Biochemist: The target is a PRC-barrel domain-containing protein: MGFEAENIRDWLGKKVVDPSGSKIGDLEAVYYDTATDEPAFVTVTTGMFSGKRLVFVPLHGATVHPDHVKVTVDKDLAKDAPSIDTDGELPASDEPAIFEHYGIPAAPGTGRRLARR

The starting antibody Fv is: VH: QVQLVQSGAEVKKPGASVKVSCKASGYTFTSYHMHWVRQAPGQGLEWMGYILPKSGYTNYHQNFKDRVTMTRDTSISTAYMELSRLRSDDTAVYYCARMLRRYGGAVGFDPWGQGTTVTVSS VL: DIVMSQSPSSLSASVGDRVTITCKSSQSIVLSSRGINFLAWYQQKPGKSPKLLIYWASNLASGVPDRFSGSGSGTDFTLTISSLQPEDFATYYCQQVFSGYTFGQGTKLEIK

Modelled complex:
Amino acid sequence: MGFEAENIRDWLGKKVVDPSGSKIGDLEAVYYDTATDEPAFVTVTTGMFSGKRLVFVPLHGATVHPDHVKVTVDKDLAKDAPSIDTDGELPASDEPAIFEHYGIPAAPGTGRRLARR
Amino acid sequence: QVQLVQSGAEVKKPGASVKVSCKASGYTFTSYHMHWVRQAPGQGLEWMGYILPKSGYTNYHQNFKDRVTMTRDTSISTAYMELSRLRSDDTAVYYCARMLRRYGGAVGFDPWGQGTTVTVSS
Amino acid sequence: DIVMSQSPSSLSASVGDRVTITCKSSQSIVLSSRGINFLAWYQQKPGKSPKLLIYWASNLASGVPDRFSGSGSGTDFTLTISSLQPEDFATYYCQQVFSGYTFGQGTKLEIK
Repeated sequence: MGFEAENIRDWLGKKVVDPSGSKIGDLEAVYYDTATDEPAFVTVTTGMFSGKRLVFVPLHGATVHPDHVKVTVDKDLAKDAPSIDTDGELPASDEPAIFEHYGIPAAPGTGRRLARR
Repeated sequence: QVQLVQSGAEVKKPGASVKVSCKASGYTFTSYHMHWVRQAPGQGLEWMGYILPKSGYTNYHQNFKDRVTMTRDTSISTAYMELSRLRSDDTAVYYCARMLRRYGGAVGFDPWGQGTTVTVSS
Repeated sequence: DIVMSQSPSSLSASVGDRVTITCKSSQSIVLSSRGINFLAWYQQKPGKSPKLLIYWASNLASGVPDRFSGSGSGTDFTLTISSLQPEDFATYYCQQVFSGYTFGQGTKLEIK
């Protein structure tokens, strides 16, 4: 089951919620799978004030709604996911940790698999 | 109190299968990976694989991929590991272990189950 | 697999000694955006389950005495016990939790 929305970028800045409707944070950016050109993850702003970070949350099976995106992972799992600083870049070497955190099969390691667009 | 309680010792013949259970309590079962590790007598720890209890997704070490099946029943907070086509060198203590997480990612296994001794002999 | 190599395989020491156990990974286990080394240390006594001692290379797990410490980064890691106690004679394992969750082969610490 992939992600079905035609343009996930229309939800930039909107809230991202878990399956129970609990807010994980605000949608910051979309990361695409470089092998398929499909949206694969979003970064979600979490934390408060000087503790803000961007956590990676998978879009597989997510649904879009007028004012939010509902993802399939629980808030507690997402909040502990690998993160970057709010102005940071995702190193390609950190990608395996993101995939492992969510139990997502990784392609054999050949360069960057996730790209912000 | 966070606990993992495993099923009791098993004695099996070569070629049989064994299914070990691991019941979790004191935490939200679906929020943490559950791993399985074995230890043959006098040997080190050998990682076998994990299951994500929410989705049922599994990831097995290559050495076990053809013979291991990890499952769970979320209604009773219980994980299972089944190893088939048993050989004498599968004699070991089998542990379940929760992957603890903190802000920033994976931490390590805490807690471990008490272990289940599986003896494979003719 | 990321291979974890411990040294030594065994050692003998006396109560009160300072001991050092090393662990080396075949590739970096650092989450570079956070600077987190995904390295854990465990203590295992005979007939018992392993017990988490150290996580992220240098953080003490809850309830672990401060005579235990961990250090290192990238691929080279060290567990130190500053003054051995009788209850510290056990087997110690490192484990990477970056990808594939492999353990070192263990270091048996025996009383001299």

Where do they meet?

Structural biologist: All structures and binding changes here are computed, not measured. Numbering runs sequentially along each chain, with antibody residues marked heavy or light. Heavy CDR3 meets target L77 and D80, light CDR1 reaches target S83 and D94, and both chains contact target E100.

Biochemist: Are heavy R101→L and heavy G104→R worth making?

Structural biologist: Probably not; binding is predicted to fall sharply. Heavy R101 forms a salt bridge with target D80, which heavy G104 only grazes. Leucine cannot keep that bridge, but the variant has no reliable placement, so either mutation could be responsible.

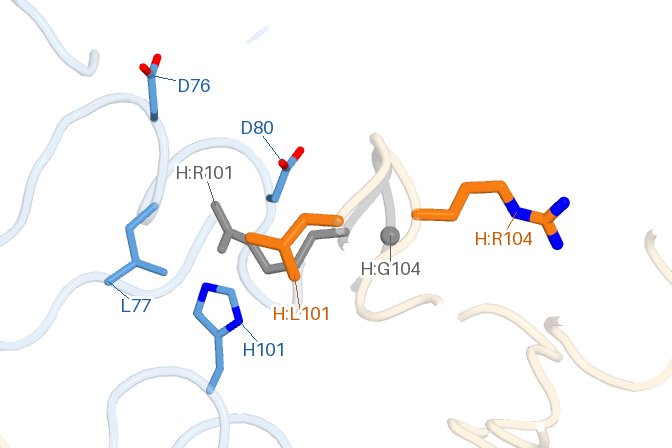
Heavy R101→L and G104→R near target D76, L77, D80 and H101, with old side chains gray, new ones orange and target residues blue. These views use one predicted model apiece and draw its polar contacts as dashes; the text counts only contacts that most of the models share.

Biochemist: Do heavy Y50→F and heavy R101→S improve on the parent?

Structural biologist: No, they are a large predicted step backward. Phenylalanine lacks the hydroxyl that bonds to target E100, and serine lacks the charge that pairs with target D80. Either loss might matter, though the new arrangement is uncertain.

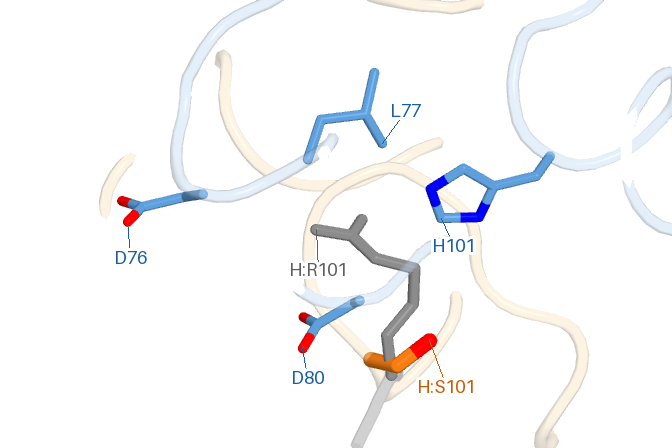
Heavy R101→S, laid onto the parent's pose, near target D76, L77 and D80.

Biochemist: Would heavy G104→K with light S33→Y disrupt binding?

Structural biologist: Yes, severe disruption is predicted. Light S33 hydrogen-bonds to target S83 and D94, while heavy G104 lies beside target D80. Larger residues may not fit, but there is no dependable pose to confirm that.

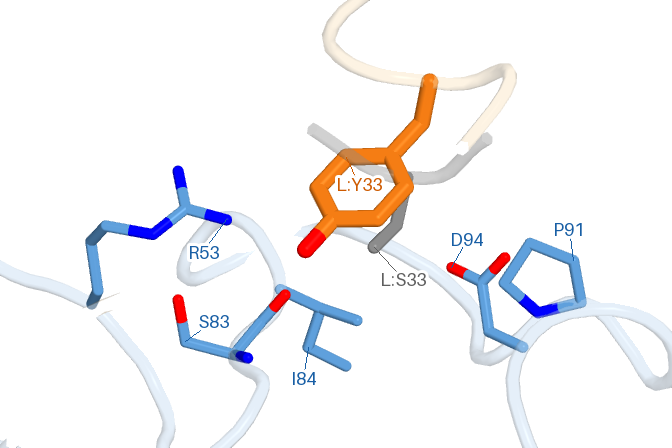
Light S33→Y, laid onto the parent's pose, near target S83, P91 and D94.

Biochemist: Is heavy R102→K with light R34→Q a gain-of-binding design?

Structural biologist: Yes, a large gain is predicted, and it becomes the parent. Light R34 sat near target R53, positive against positive. Glutamine removes that pairing and bonds to both the backbone and side chain of target S83. Heavy 102 only brushes target D80 either way, though heavy Y103 and G104 gain backbone bonds to it. Relieved repulsion is plausible, but neither mutation is isolated.

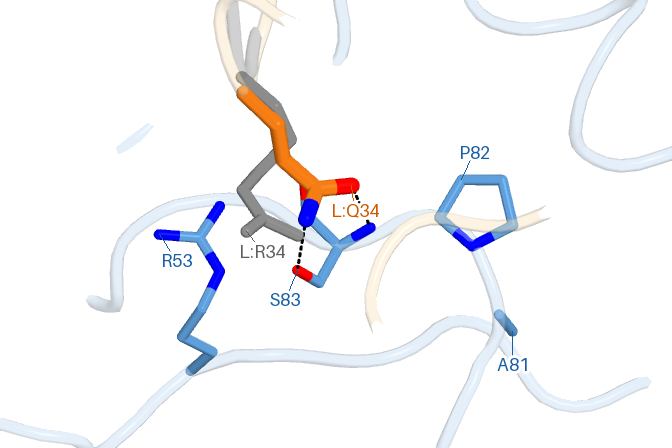
Light R34→Q near target R53, P82 and S83.

Biochemist: Do heavy K54→F, R101→H and Y103→K, with light S32→Q, weaken or strengthen the grip?

Structural biologist: They strengthen the predicted grip, and all four carry forward. Heavy H101 replaces the salt bridge to target D80 with a hydrogen bond, nestling against target L77 and H101. Heavy F54 trades a bridge to target D74 for contact with V73. Heavy K103 loses contact with target K79 but keeps the backbone bond to D80, and light Q32 reaches target P91 and S93. Better fit may outweigh the lost bridges.

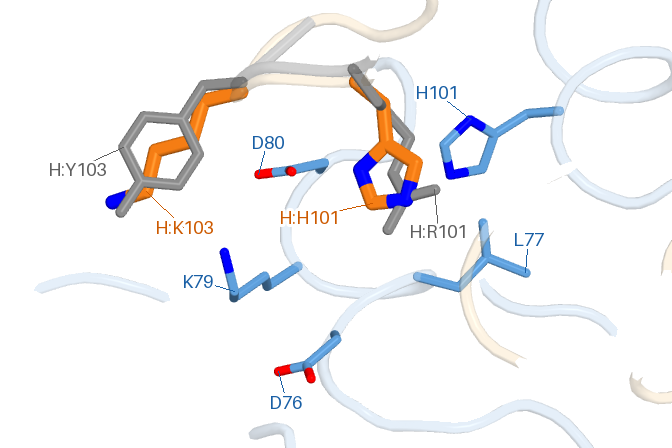
Heavy R101→H and Y103→K near target L77, K79, D80 and H101.

Biochemist: Is binding diminished by heavy H33→F and heavy A106→L?

Structural biologist: No, predicted binding is enhanced, making this the parent. Heavy F33 exchanges bonds to the target backbone for packing against target Y102 and G103. Heavy L106 reaches target E100 and H101, where alanine had no steady contact. Light F38 and F98 also settle against target A97, although heavy CDR2 loses some contacts. Added nonpolar packing probably helps.

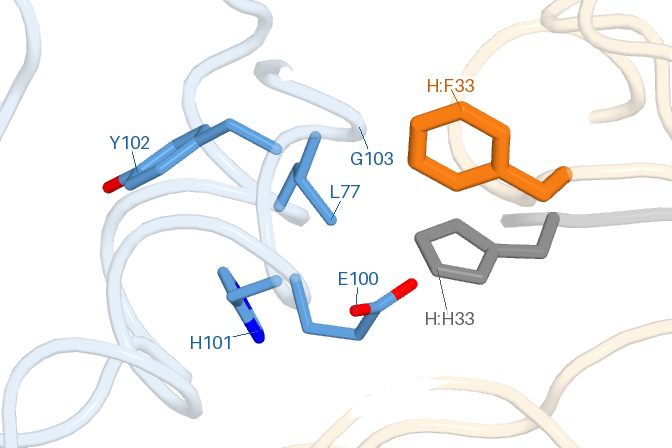
Heavy H33→F near target E100, H101, Y102 and G103.

Biochemist: Are heavy G105→N and light S33→R worth it?

Structural biologist: Probably not; a steep fall in binding is predicted. Heavy G105 bonds backbone to backbone with target D80, and light S33 sits among target S83, P91 and D94. Both sites may need small residues, though the variant cannot be placed with confidence.

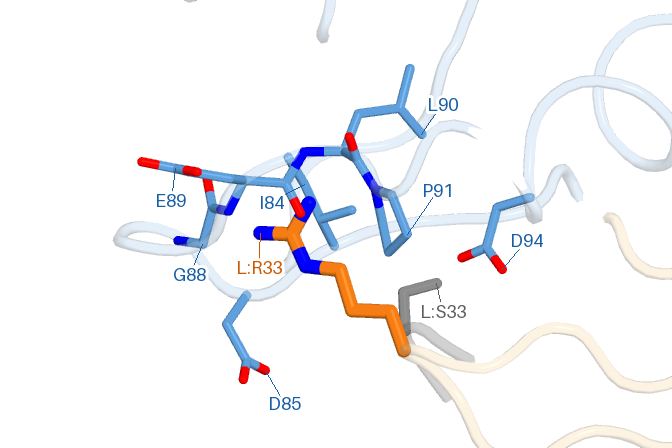
Light S33→R, laid onto the parent's pose, near target I84, P91 and D94.

Biochemist: Is heavy G105→S with light G100→Q an improvement?

Structural biologist: No, a predicted step backward. Heavy S105 keeps the bond to target D80 and adds contact with P82, but light Q100 loses glycine's backbone bond to target E100. Packing against target A97, E100 and H101 also thins. Either glycine may permit a useful loop shape.

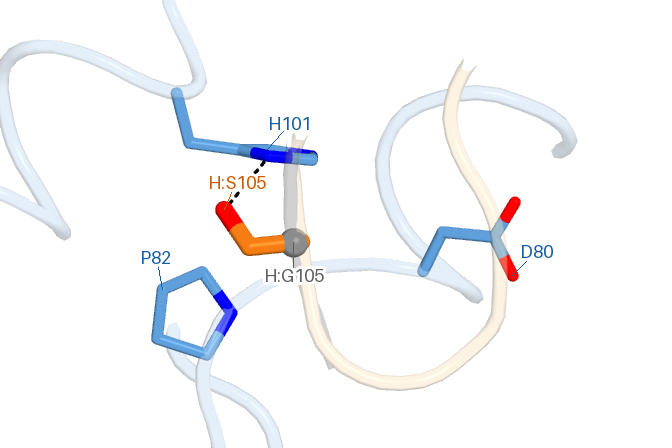
Heavy G105→S near target D80, P82 and H101.

Biochemist: Would heavy G105→A and light L31→D disrupt binding?

Structural biologist: Yes, modelled binding drops drastically, with no trustworthy pose. Light L31 rests against target P82 and D94, so aspartate could bring like charges together. Alanine might also disturb the heavy loop beside target D80.

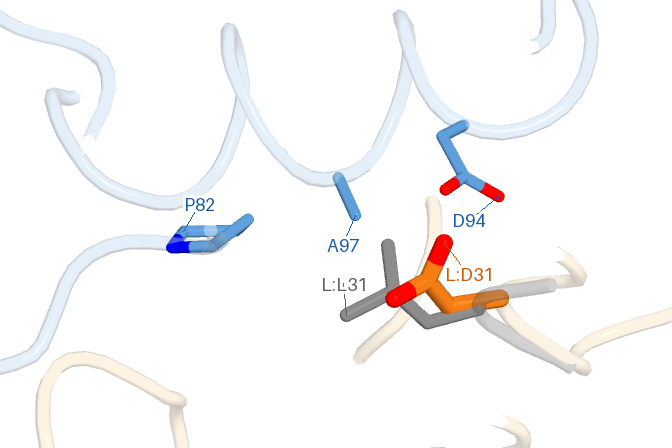
Light L31→D, laid onto the parent's pose, near target P82, D94 and A97.

Biochemist: Should light Q32→R with light Y101→T count as a gain?

Structural biologist: No, the predicted effect is neutral, so the parent stays. Light R32 loses contact with target P91 but retains the backbone bond to D94. Light T101 gives up tyrosine's hydrogen bond to target E100. Those lost contacts seem dispensable here.

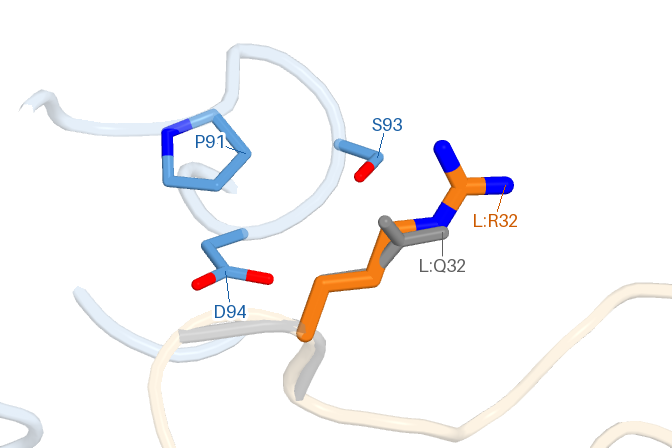
Light Q32→R near target P91, S93 and D94.

Biochemist: Do heavy G104→K and L106→R, with light L31→N and Q32→H, loosen or tighten the grip?

Structural biologist: They are predicted to loosen it greatly. Heavy K104 loses the backbone bond to target D80, light N31 leaves target P82, and light S33 slips from target S83 and P91. Heavy R106 keeps leucine's partners, while light H32 holds target D94 but loses P91. The damage appears spread across both loops.

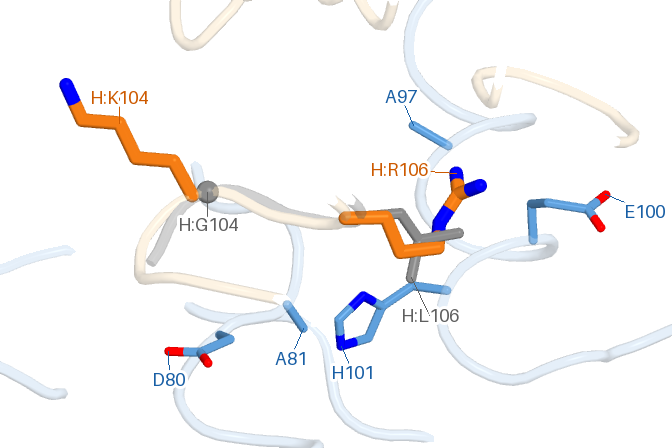
Heavy L106→R and G104→K near target D80, E100 and H101.

Biochemist: Is binding diminished with heavy K103→P and light F38→Y?

Structural biologist: No, it is computed to stay about level, and neither is kept. Proline, lacking an amide hydrogen, replaces the backbone bond to target D80 with packing. Light Y38 touches target A97 as phenylalanine did.

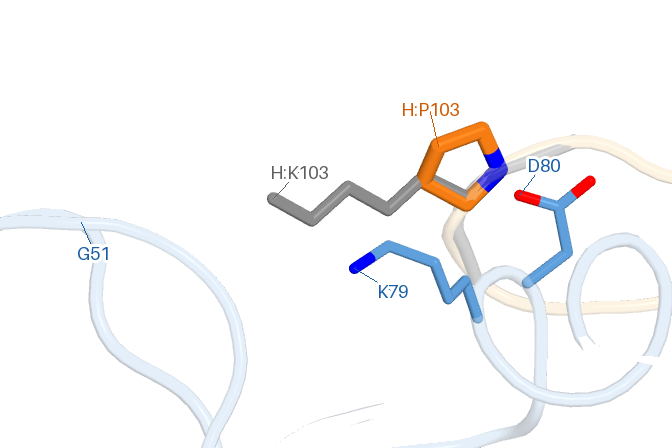
Heavy K103→P near target G51, K79 and D80.

Biochemist: Are heavy S31→K, F54→M and Y57→N, plus light F38→Y, worthwhile?

Structural biologist: Not for binding; little change is expected, and the parent stands. Heavy K31 swaps a hydrogen bond to target D74 for a salt bridge with D76, and heavy 54 shifts from target P19 to D74. Heavy N57 loses only glancing contacts, and light Y38 retains target A97. These exchanges may balance or simply matter little.

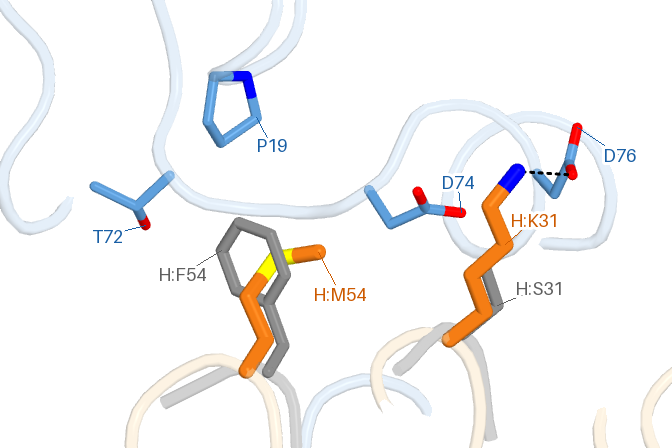
Heavy S31→K and F54→M near target P19, D74 and D76.

Biochemist: Do light F38→Y and light F98→M improve on the parent?

Structural biologist: No, they are predicted to be roughly equal to it and are not retained. Both positions still touch target A97. Methionine loses contact with target P96, apparently at little cost.

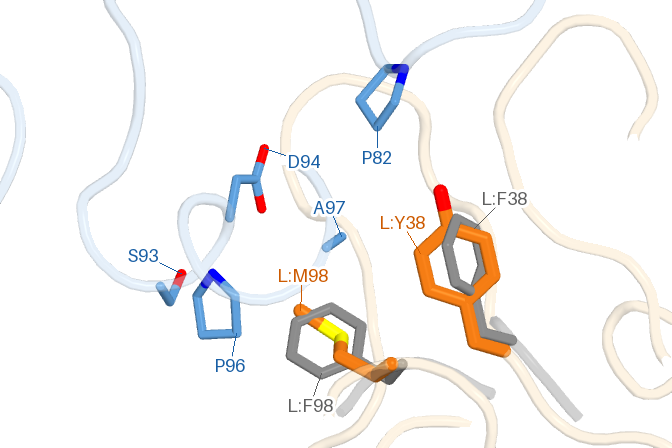
Light F98→M and F38→Y near target P96 and A97.

Biochemist: Would heavy F33→H and heavy H101→R disrupt binding?

Structural biologist: Yes, predicted binding weakens. Heavy R101 regains its salt bridge to target D80 but loses contact with target H101. Heavy H33 trades packing against target Y102 and G103 for a bond to the target backbone. Packing seems more valuable here, though the two reversions cannot be separated.

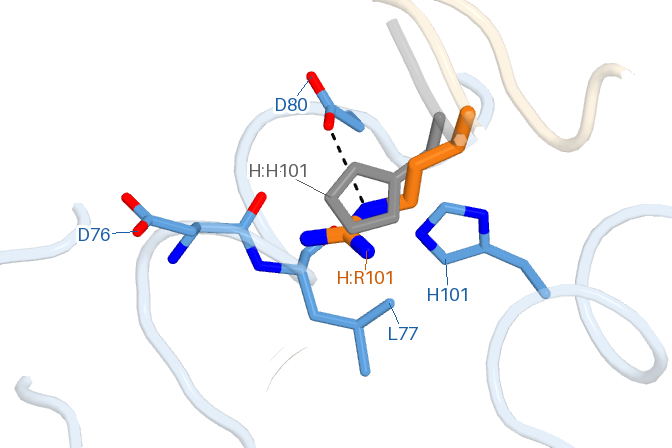
Heavy H101→R near target D76, L77, D80 and H101.

Biochemist: Do heavy S31→H, F33→K and H101→T, with light F98→L, gain binding?

Structural biologist: No, a large loss is predicted. Heavy H31 adds a bond to target D76, and heavy K33 pairs with target E100 but abandons Y102 and G103. Heavy T101 still bonds to target D80 yet misses L77, and light L98 misses target P96. Light G100 also loses its bond to target E100. The new polar contacts apparently cannot compensate.

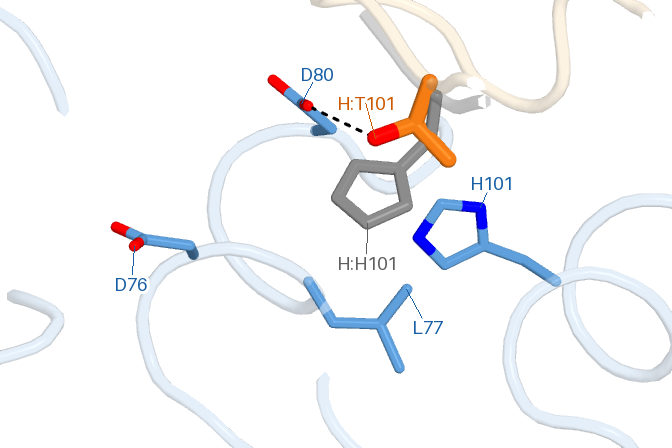
Heavy H101→T near target D76, L77, D80 and H101.

Biochemist: Which design is best overall?

Structural biologist: The one carrying heavy H33→F, K54→F, R101→H, R102→K, Y103→K and A106→L, with light S32→Q and R34→Q. Its interface is confidently modelled, and its predicted binding is far better than the starting design's.

Its sequence is: VH: QVQLVQSGAEVKKPGASVKVSCKASGYTFTSYFMHWVRQAPGQGLEWMGYILPFSGYTNYHQNFKDRVTMTRDTSISTAYMELSRLRSDDTAVYYCARMLHKKGGLVGFDPWGQGTTVTVSS VL: DIVMSQSPSSLSASVGDRVTITCKSSQSIVLQSQGINFLAWYQQKPGKSPKLLIYWASNLASGVPDRFSGSGSGTDFTLTISSLQPEDFATYYCQQVFSGYTFGQGTKLEIK

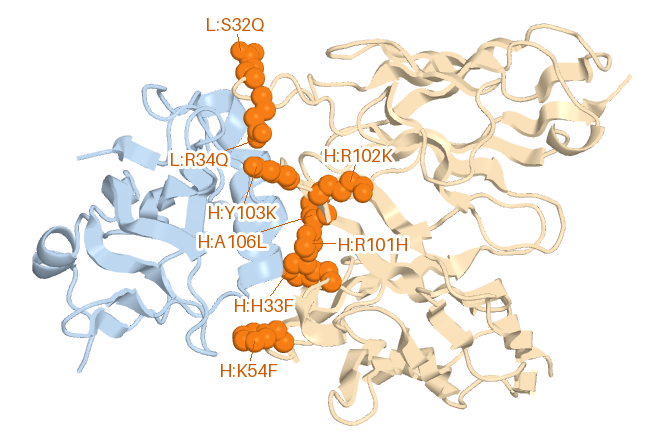
The final complex, with the target pale blue, the binder pale orange and side chains that differ from the start as orange spheres.

Biochemist: What does this target want from a binder?

Structural biologist: Mutations came in groups, so individual preferences are inferred. The predictions favor histidine at heavy 101 against target L77, D80 and H101, with glycines at heavy 104 and 105 bonding to the target D80 backbone. They favor nonpolar heavy F33 and L106 along target E100 to G103, supported by light G100. In light CDR1, they favor nonpolar L31, small polar S33 and neutral Q34, facing target P82, S83 and D94.

Heavy 54 and 103 and light 32 and 38 appear more tolerant. The predictions argue against enlarging those glycines or light S33, placing like charges beside target R53 or D94, and sacrificing close packing for a salt bridge.